A binder at this site on the DUF3168 domain-containing protein from Xaviernesmea faces a mixed chemical problem. Exposed leucines lie among arginines and aspartates on a surface of strands and loops, bordered by a helix, so nonpolar side chains and charges of both signs must be accommodated close together. The binder is a nanobody of 118 residues, numbered sequentially rather than by an antibody scheme.

Target sequence: MSAAGPLQAALVAYLSADAPLTALIGAHGICDRLVPATTPRPYLRILDIDSRDISGDLMPLWEHGLRLLVVGPEGGHRVVETVAARLRLLLDNAALTLNGHHLASLACQSCRIRRDETLKGHVAELTLRAVTEPA

Starting nanobody: QVKLEESGGGLVQAGGSLRLSCAASGRTSSIGDMGWFRQTPGKERELVAAINVNSGYTHYADSVKGRFTISRDNAKSTVYLQMNSLKPEDTAVYYCAADDSDTYAQYWGPGTQVTVSS

Modelled complex:
């Protein structure tokens, strides 16, 4: 059906398997769900996946915009930058295995680092573009 | 502002089932994750289950996997927690929570008591 769920699941599995990333954010640092207030920083969050049909002629193709957030402590610009750099290395052109779908492409589109007043810390927001088709 | 309102809690015998509902109202268009935490006296709230309302991706605490199912009805801005094979250890106040993927604000319901008797 929709590839968004399988895409999110594949992303979590792929990132959780990376030892350098988990050394930076901890074994439970990939937060693919609601984040408790006591969650140690830095941590990584998958914010959302927006999907749209880009099918041309005979083949269904879907485009997905993914938003990921690295959340760091107050004054933690450098640590957030380090995690974001690892994420860009891992995710640009990554090959993910999706249940019931084929990932045709995955690319990092942007990364912005800023201080966030709500979270009281530095954040890096990464946007990615994925294209999927039925397997 | 987002308001969350739980329903469906109560008293049930071990082995029984309950279904919790959480309706979100207000500015819900940028809510990304919704789910359930639970709390027993003297302990911190623990995540029970969560769903990304856009992707449908679900997450469960190990202690409830296979017994609880979270689902969504986006037309009603509502998520449900189906709790099967309930155990006395599941007794807690269950809180609905949601967060905004644009502002990162987090919202909480007032909580609903679930009591599982032996």
């Amino acid at each position: 059906m929709s590839a968004a769920g399988p895409l999110q699941a594949a992303l979590v599995a792929y990132l959780s398997a990376d030892a350098p990333l988990t050394a930076l954010i901890g074994a439970h640092g990939i937060c693919d769900r609601l984040v408790p207030a006591t969650t140690p920083r830095p941590y990584l969050r998958i914010l959302d996946i927006d999907s749209r049909d880009i099918s041309g002629d005979l083949m269904p193709l879907w485009e997905h915009g993914l938003r990921l957030l690295v959340v760091g402590p107050e004054g933690g610009h450098r640590v957030v930058e380090t995690v974001a750099a690892r994420l860009r290395l891992l995710l640009d052109n990554a090959a993910l295995t999706l249940n019931g779908h084929h990932l045709a492409s995955l690319a990092c589109q942007s990364c912005r680092i800023r201080r966030d007043e709500t979270l009281k810390g530095h954040v890096a927001e990464l946007t990615l573009r994925a294209v999927t088709e039925p397997a | 502002q987002v308001k969350l309102e739980e329903s469906g809690g109560g008293l049930v015998q071990a082995g029984g089932s309950l279904r919790l509902s959480c309706a979100a109202s207000g500015r819900t268009s940028s809510i990304g994750d919704m789910g359930w935490f639970r709390q027993t006296p003297g302990k911190e709230r623990e995540l029970v289950a969560a769903i990304n309302v856009n992707s449908g991706y679900t997450h469960y605490a190990d202690s409830v996997k296979g017994r609880f199912t979270i689902s969504r009805d986006n037309a009603k801005s509502t998520v449900y927690l189906q709790m099967n094979s309930l155990k006395p250890e599941d007794t807690a106040v269950y809180y609905c929570a949601a967060d905004d993927s644009d502002t990162y604000a987090q919202y909480w319901g007032p909580g609903t008591q679930v009591t599982v008797s032996s």

All structures and outcomes here are computed predictions, plausible but untested by experiment. Each mutant is made from, and compared with, the baseline, meaning the best design up to that point. Substitutions always refer to the nanobody.

Predicted affinity after Gly32Trp/Gln106Ser is essentially unchanged, and the baseline stands. In CDR1, Gly32 only grazes target Leu47, whereas tryptophan covers the strand from Arg45 to Asp48 and hydrogen bonds to its backbone. In CDR3, however, serine forfeits the hydrogen bond from Gln106 to the backbone of target Val35, and binder Ser101 and Tyr104 lose contact with target Leu47. Gains and losses may cancel.

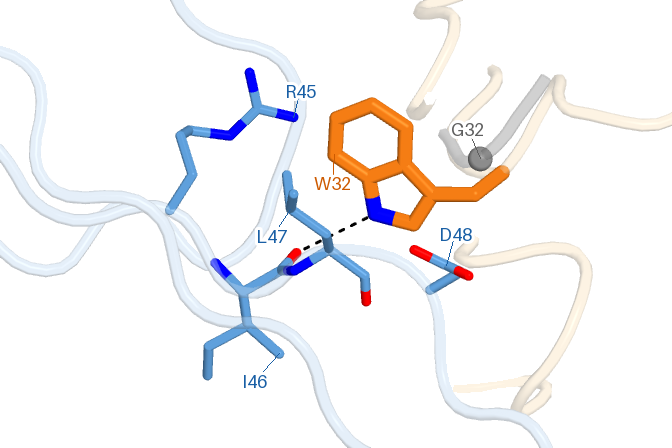
Gly32Trp beside target Arg45 to Asp48, with the old side chain gray, the new one orange and target residues blue. Dashes in these pictures mark polar contacts in a single prediction; a bond that most other predictions lack is treated as absent in the text.

Consider Tyr104Trp, which is predicted to worsen binding greatly. The CDR3 tyrosine rests against target Leu47, Leu69, Asp116 and Leu119, while the mutant cannot be placed reliably on the target. The larger indole may not fit the space that the phenol occupies.

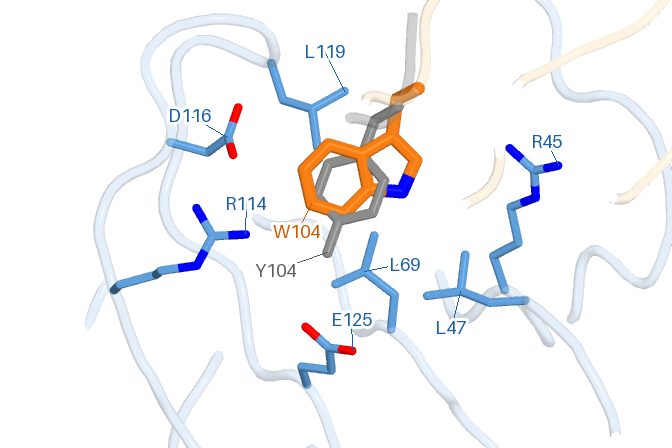
Tyr104Trp with target Leu47, Leu69, Arg114, Asp116 and Leu119.

Asp33Tyr leaves the modelled hold on the target far tighter, and becomes the baseline. The CDR1 aspartate touches target Arg33 and Leu34 and forms a salt bridge with Arg45. Tyrosine gives up the bridge but lies against all of these and Asp32, and hydrogen bonds to Gln8 and the Ile46 backbone. Binder Asn52 and His59 also gain hydrogen bonds, to target Gln8 and Asp32 respectively. A broad ring with a polar tip appears to suit this spot better than a short acid.

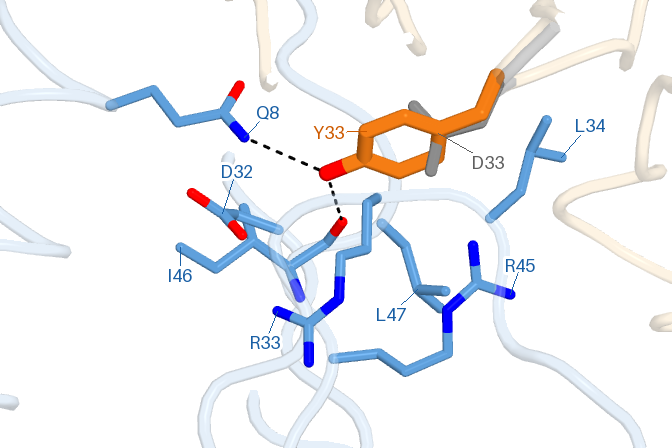
Asp33Tyr with target Gln8, Asp32, Arg33, Leu34, Arg45 and Ile46.

The computed effect of Tyr104Met/Gln106Val on binding is a reduction, so neither is kept. In this baseline, Tyr104 hydrogen bonds to target Arg114. Methionine maintains contact with the target leucines but cannot supply that bond, and valine loses the bond from Gln106 to the target Val35 backbone. Either loss could be responsible.

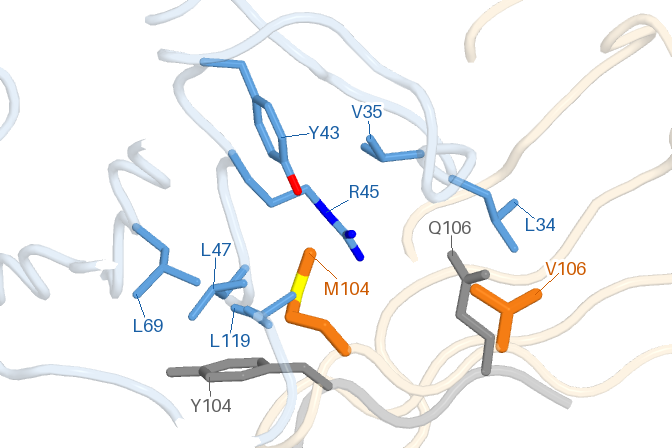
Tyr104Met/Gln106Val with target Leu34, Val35, Arg45, Leu47, Leu69 and Leu119.

Expected affinity after Asn54Arg is about the same, and asparagine stays. In CDR2, Asn54 makes only glancing contact with target Asp48 and Ile49. Arginine lies along Asp48 and forms a salt bridge with Asp50, but the cost of desolvating and ordering a long side chain may offset that gain.

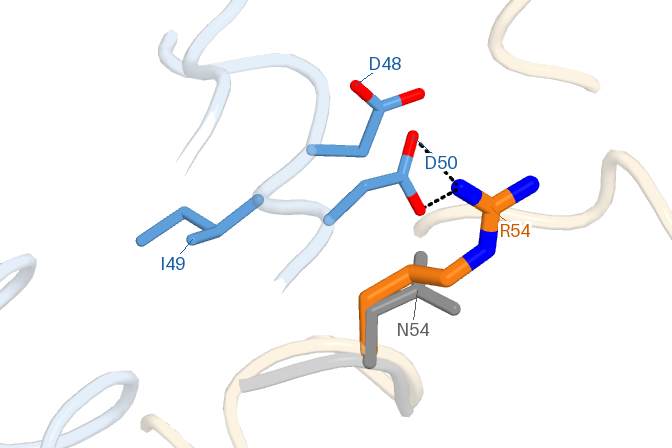
Asn54Arg with target Asp48, Ile49 and Asp50.

Asp99Tyr/Ser101Asp, in CDR3, is predicted to weaken binding severely, and yields no dependable complex. Asp99 ordinarily touches target Leu34 and pairs with Arg45, while the Ser101 backbone hydrogen bonds to target Arg67. The mutant removes the ion pair and puts an acid near target Asp48; both are plausible liabilities.

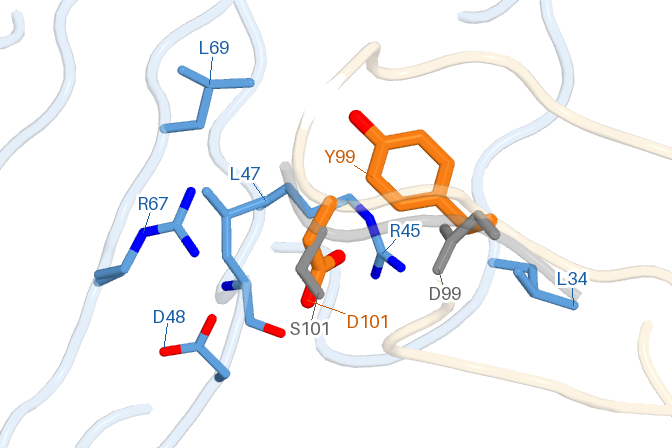
Asp99Tyr/Ser101Asp with target Leu34, Arg45, Asp48 and Arg67.

Tyr57Asp/Asp99Gly leaves the predicted hold far looser, again without a trustworthy binding geometry. In CDR2, Tyr57 leans on target Gln8, Ala9 and Val12 and hydrogen bonds to Asp32, which an aspartate might repel. Glycine at 99 meanwhile cannot pair with target Arg45. The shared loss of Asp99 in this mutant and the previous one is suggestive, but neither isolates it.

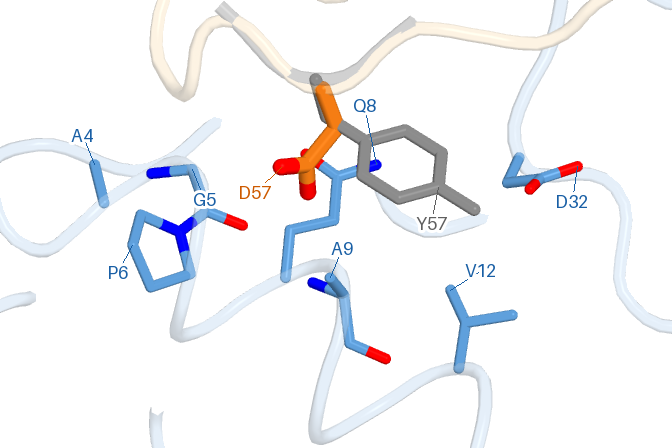
Tyr57Asp, laid onto the earlier design's pose, with target Gln8, Ala9, Val12 and Asp32.

The effect of Tyr33Ser on modelled binding is a large reduction. Of the tyrosine's many partners, serine retains only target Leu34, and the hydrogen bonds from binder Asn52 to target Gln8 and binder His59 to target Asp32 disappear. New bonds elsewhere do not compensate. A hydroxyl alone seems insufficient without the reach and surface of the ring.

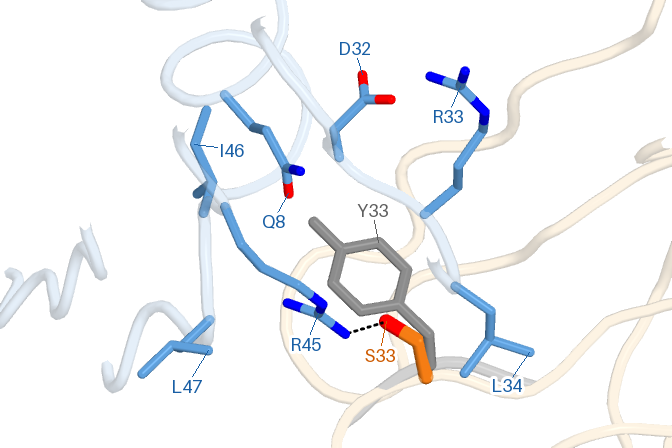
Tyr33Ser with target Gln8, Asp32, Arg33, Leu34, Arg45 and Ile46.

Predicted affinity after Asn54Thr is improved, and threonine joins the baseline. Where asparagine only skims the target strand, threonine sits against Asp48 and hydrogen bonds to the Ile49 backbone; binder Ser101 also gains contact with Asp48. A hydroxyl held close to the main chain probably lies at the right distance for this bond.

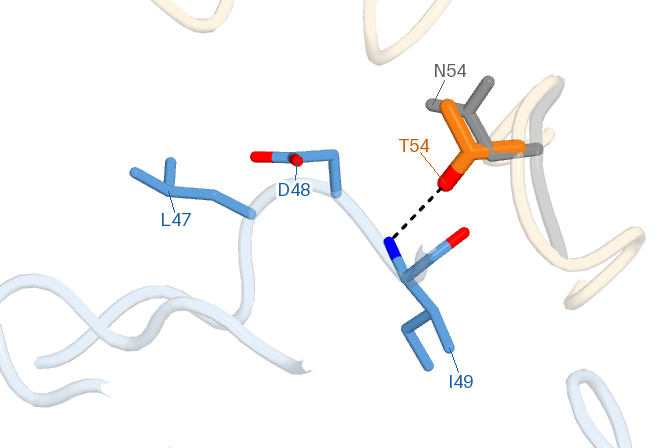
Asn54Thr with target Leu47, Asp48 and Ile49.

Consider Thr103Tyr, which tends to worsen binding in the model. Both residues at this CDR3 position merely brush target Thr118, so the ring adds nothing to the interface. Contacts from binder Tyr33 to target Arg45 and from binder Ser101 to target Asp48 lapse, suggesting an indirect disturbance.

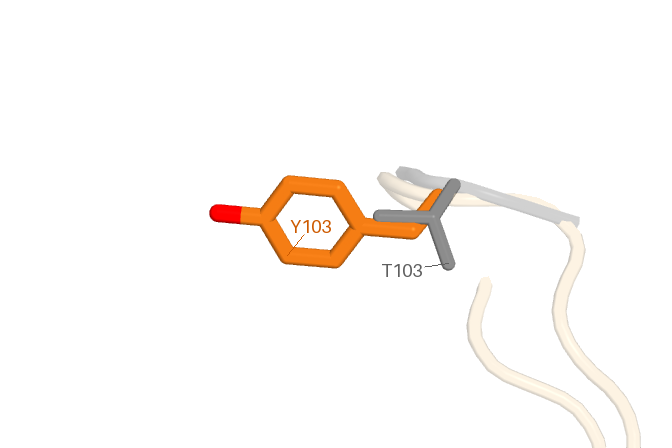
Thr103Tyr, with no target residue near enough to be drawn.

Gly35Lys/Ser101Phe leaves the computed hold much looser, with no well-defined arrangement of the two proteins. Gly35, in CDR1, just reaches target Leu34, and Ser101 lies against target Asp48 with its backbone bonded to Arg67. Both small residues become bulky, so crowding at either position is a reasonable explanation.

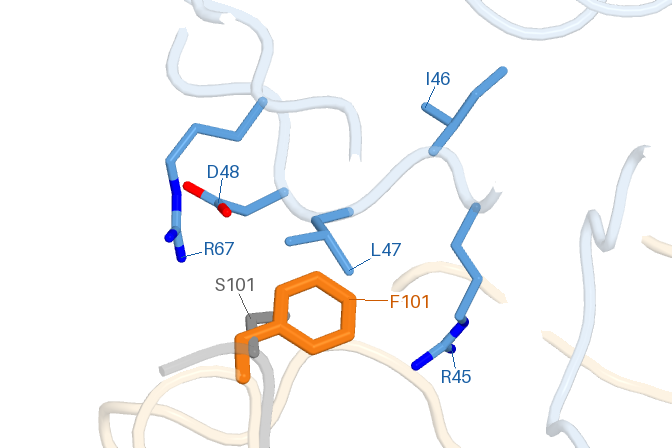
Ser101Phe, laid onto the earlier design's pose, with target Arg45 to Asp48 and Arg67.

The predicted effect of Tyr33Glu on binding is a reduction. Glutamate restores the salt bridge with target Arg45, touches Arg33 and Leu34, and bonds to the Leu34 backbone, but loses the tyrosine's links to Gln8, Asp32 and Ile46. As with the original aspartate, charge pairing appears to be worth less here than aromatic coverage.

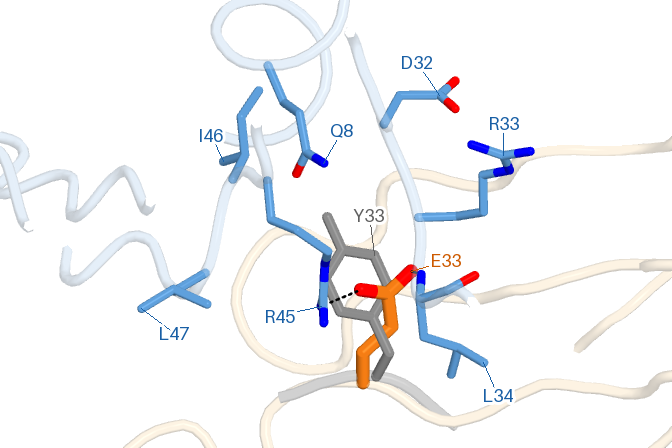
Tyr33Glu with target Gln8, Asp32, Arg33, Leu34, Arg45 and Ile46.

Computed affinity after Thr54Ser is effectively unchanged, and threonine is retained. Serine preserves both the contact with target Asp48 and the hydrogen bond to the Ile49 backbone. This points to the hydroxyl, rather than the methyl group, as the useful feature.

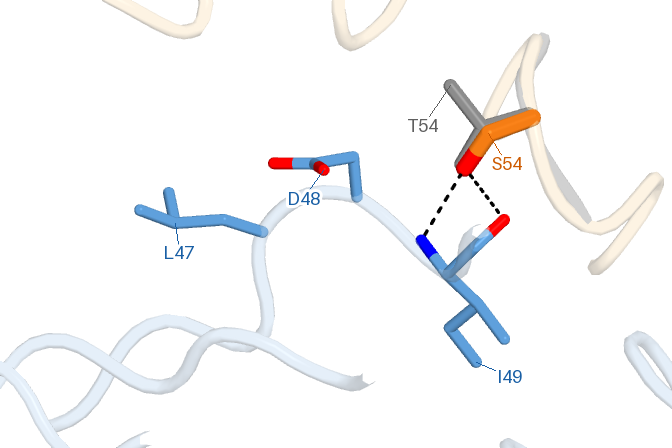
Thr54Ser with target Leu47, Asp48 and Ile49.

Consider Asp102His, which is expected to leave binding much as it is, and is not adopted. The CDR3 aspartate forms a salt bridge with target Arg67, whereas histidine only grazes Arg67 and Asp48. Binder Ser101 gains a hydrogen bond to Asp48, which may compensate, or the bridge may contribute little with that target acid so near.

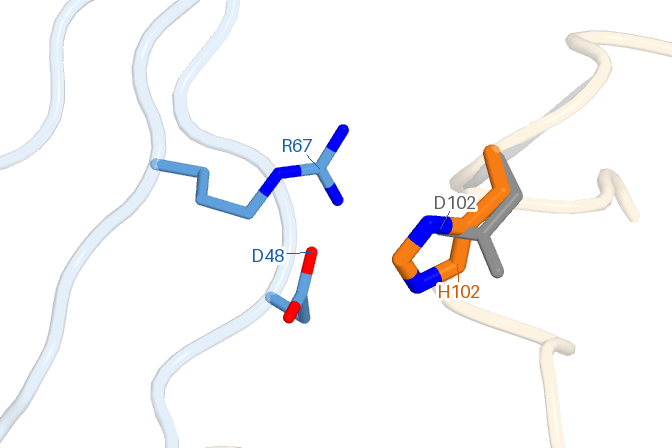
Asp102His with target Asp48 and Arg67.

Tyr104Asp leaves the modelled hold looser. Aspartate forms a salt bridge with target Arg45 and still touches Leu119, but gives up Leu69 and the Arg114 hydrogen bond, and brings its charge close to Asp116. Reduced nonpolar contact and electrostatic repulsion probably outweigh the new ion pair.

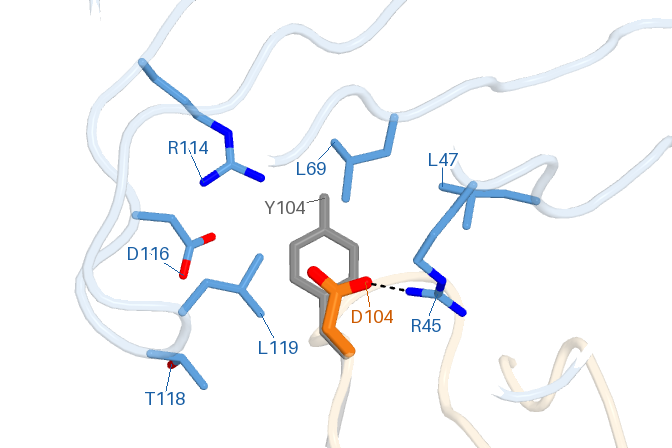
Tyr104Asp with target Arg45, Leu69, Arg114, Asp116 and Leu119.

The effect of Tyr57Gly/Gln106Met on predicted binding is an improvement, and both enter the baseline. Glycine surrenders the tyrosine's packing against the target helix and its bond to Asp32, keeping only faint contact with Gly5 and Gln8. Methionine exchanges the bond to the target Val35 backbone for nonpolar contact with Leu34, and framework Phe37 gains contact with target Pro36. The binder may settle better against this loop, but the contacts do not fully explain the gain, and neither substitution can be credited alone.

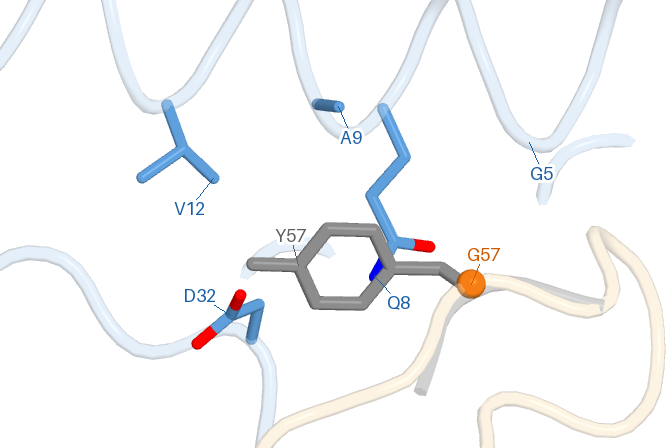
Tyr57Gly with target Gly5, Gln8, Ala9, Val12 and Asp32.

Expected affinity after Asp102Asn is about the same, so aspartate remains. The amide replaces the salt bridge to target Arg67 with a hydrogen bond. Together with the histidine mutant, this suggests that a negative charge is dispensable here.

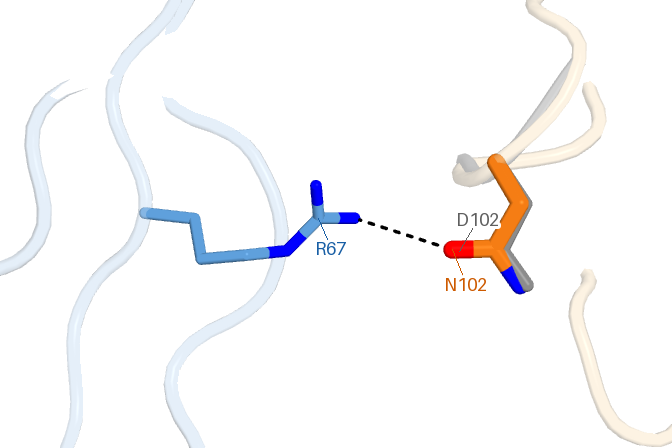
Asp102Asn with target Arg67.

Consider Thr54Asp, which is predicted to worsen binding drastically and gives no reliable docked structure. It removes the hydroxyl that bonds to the target Ile49 backbone and sets a carboxylate near Asp48 and Asp50. Since neutral and basic residues are tolerated at this position, repulsion is the likely cause.

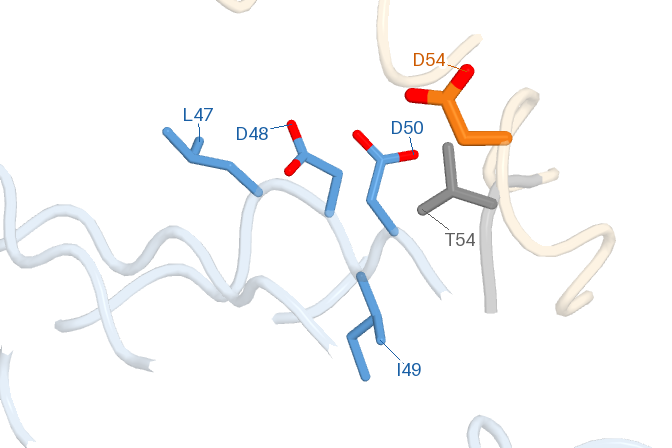
Thr54Asp with target Leu47, Asp48, Ile49 and Asp50.

The best design overall carries Asp33Tyr/Asn54Thr/Tyr57Gly/Gln106Met. It is predicted to bind far better than the starting nanobody, through a confidently modelled interface.

Final nanobody: QVKLEESGGGLVQAGGSLRLSCAASGRTSSIGYMGWFRQTPGKERELVAAINVTSGGTHYADSVKGRFTISRDNAKSTVYLQMNSLKPEDTAVYYCAADDSDTYAMYWGPGTQVTVSS

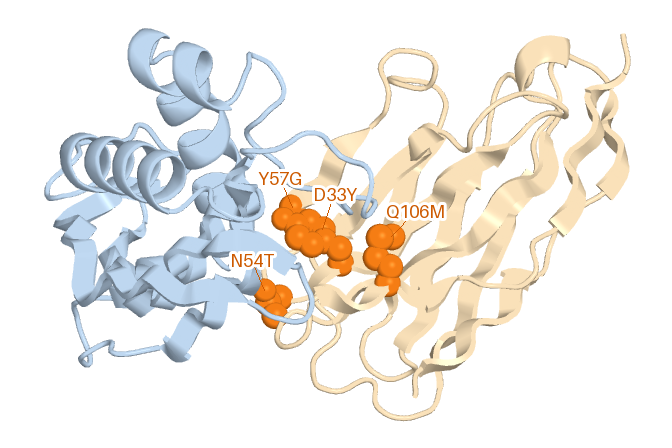
The whole final complex, with the target pale blue, the binder pale orange and side chains that differ from the start as orange spheres.

For this target, the predictions favor tyrosine at binder position 33, spanning target Asp32 to Leu34 and bonding to the Ile46 backbone, and another at 104, covering target Leu69 and Leu119 and bonding to Arg114. Position 54 is best served by threonine or serine, which can reach the target Ile49 backbone. Methionine at 106, against target Leu34, is favored in combination with glycine at 57. Around these, binder Asn52 and Ser55 bond to target Gln8, and the binder's Phe37, Leu47, Ala50 and His59 meet the target loop from Asp32 to Pro36. Asp99, paired with target Arg45, and the small residues at 35 and 101 seem prudent to keep, although they are varied only in double mutants, while position 102 tolerates other polar side chains.

The predictions disfavor acids at 54 and 104, where they face target aspartates, small or acidic replacements for Tyr33, tryptophan at 104 and tyrosine at 103. More generally, they reward close-fitting packing and well-placed hydrogen bonds over added salt bridges, despite the many charges on this surface.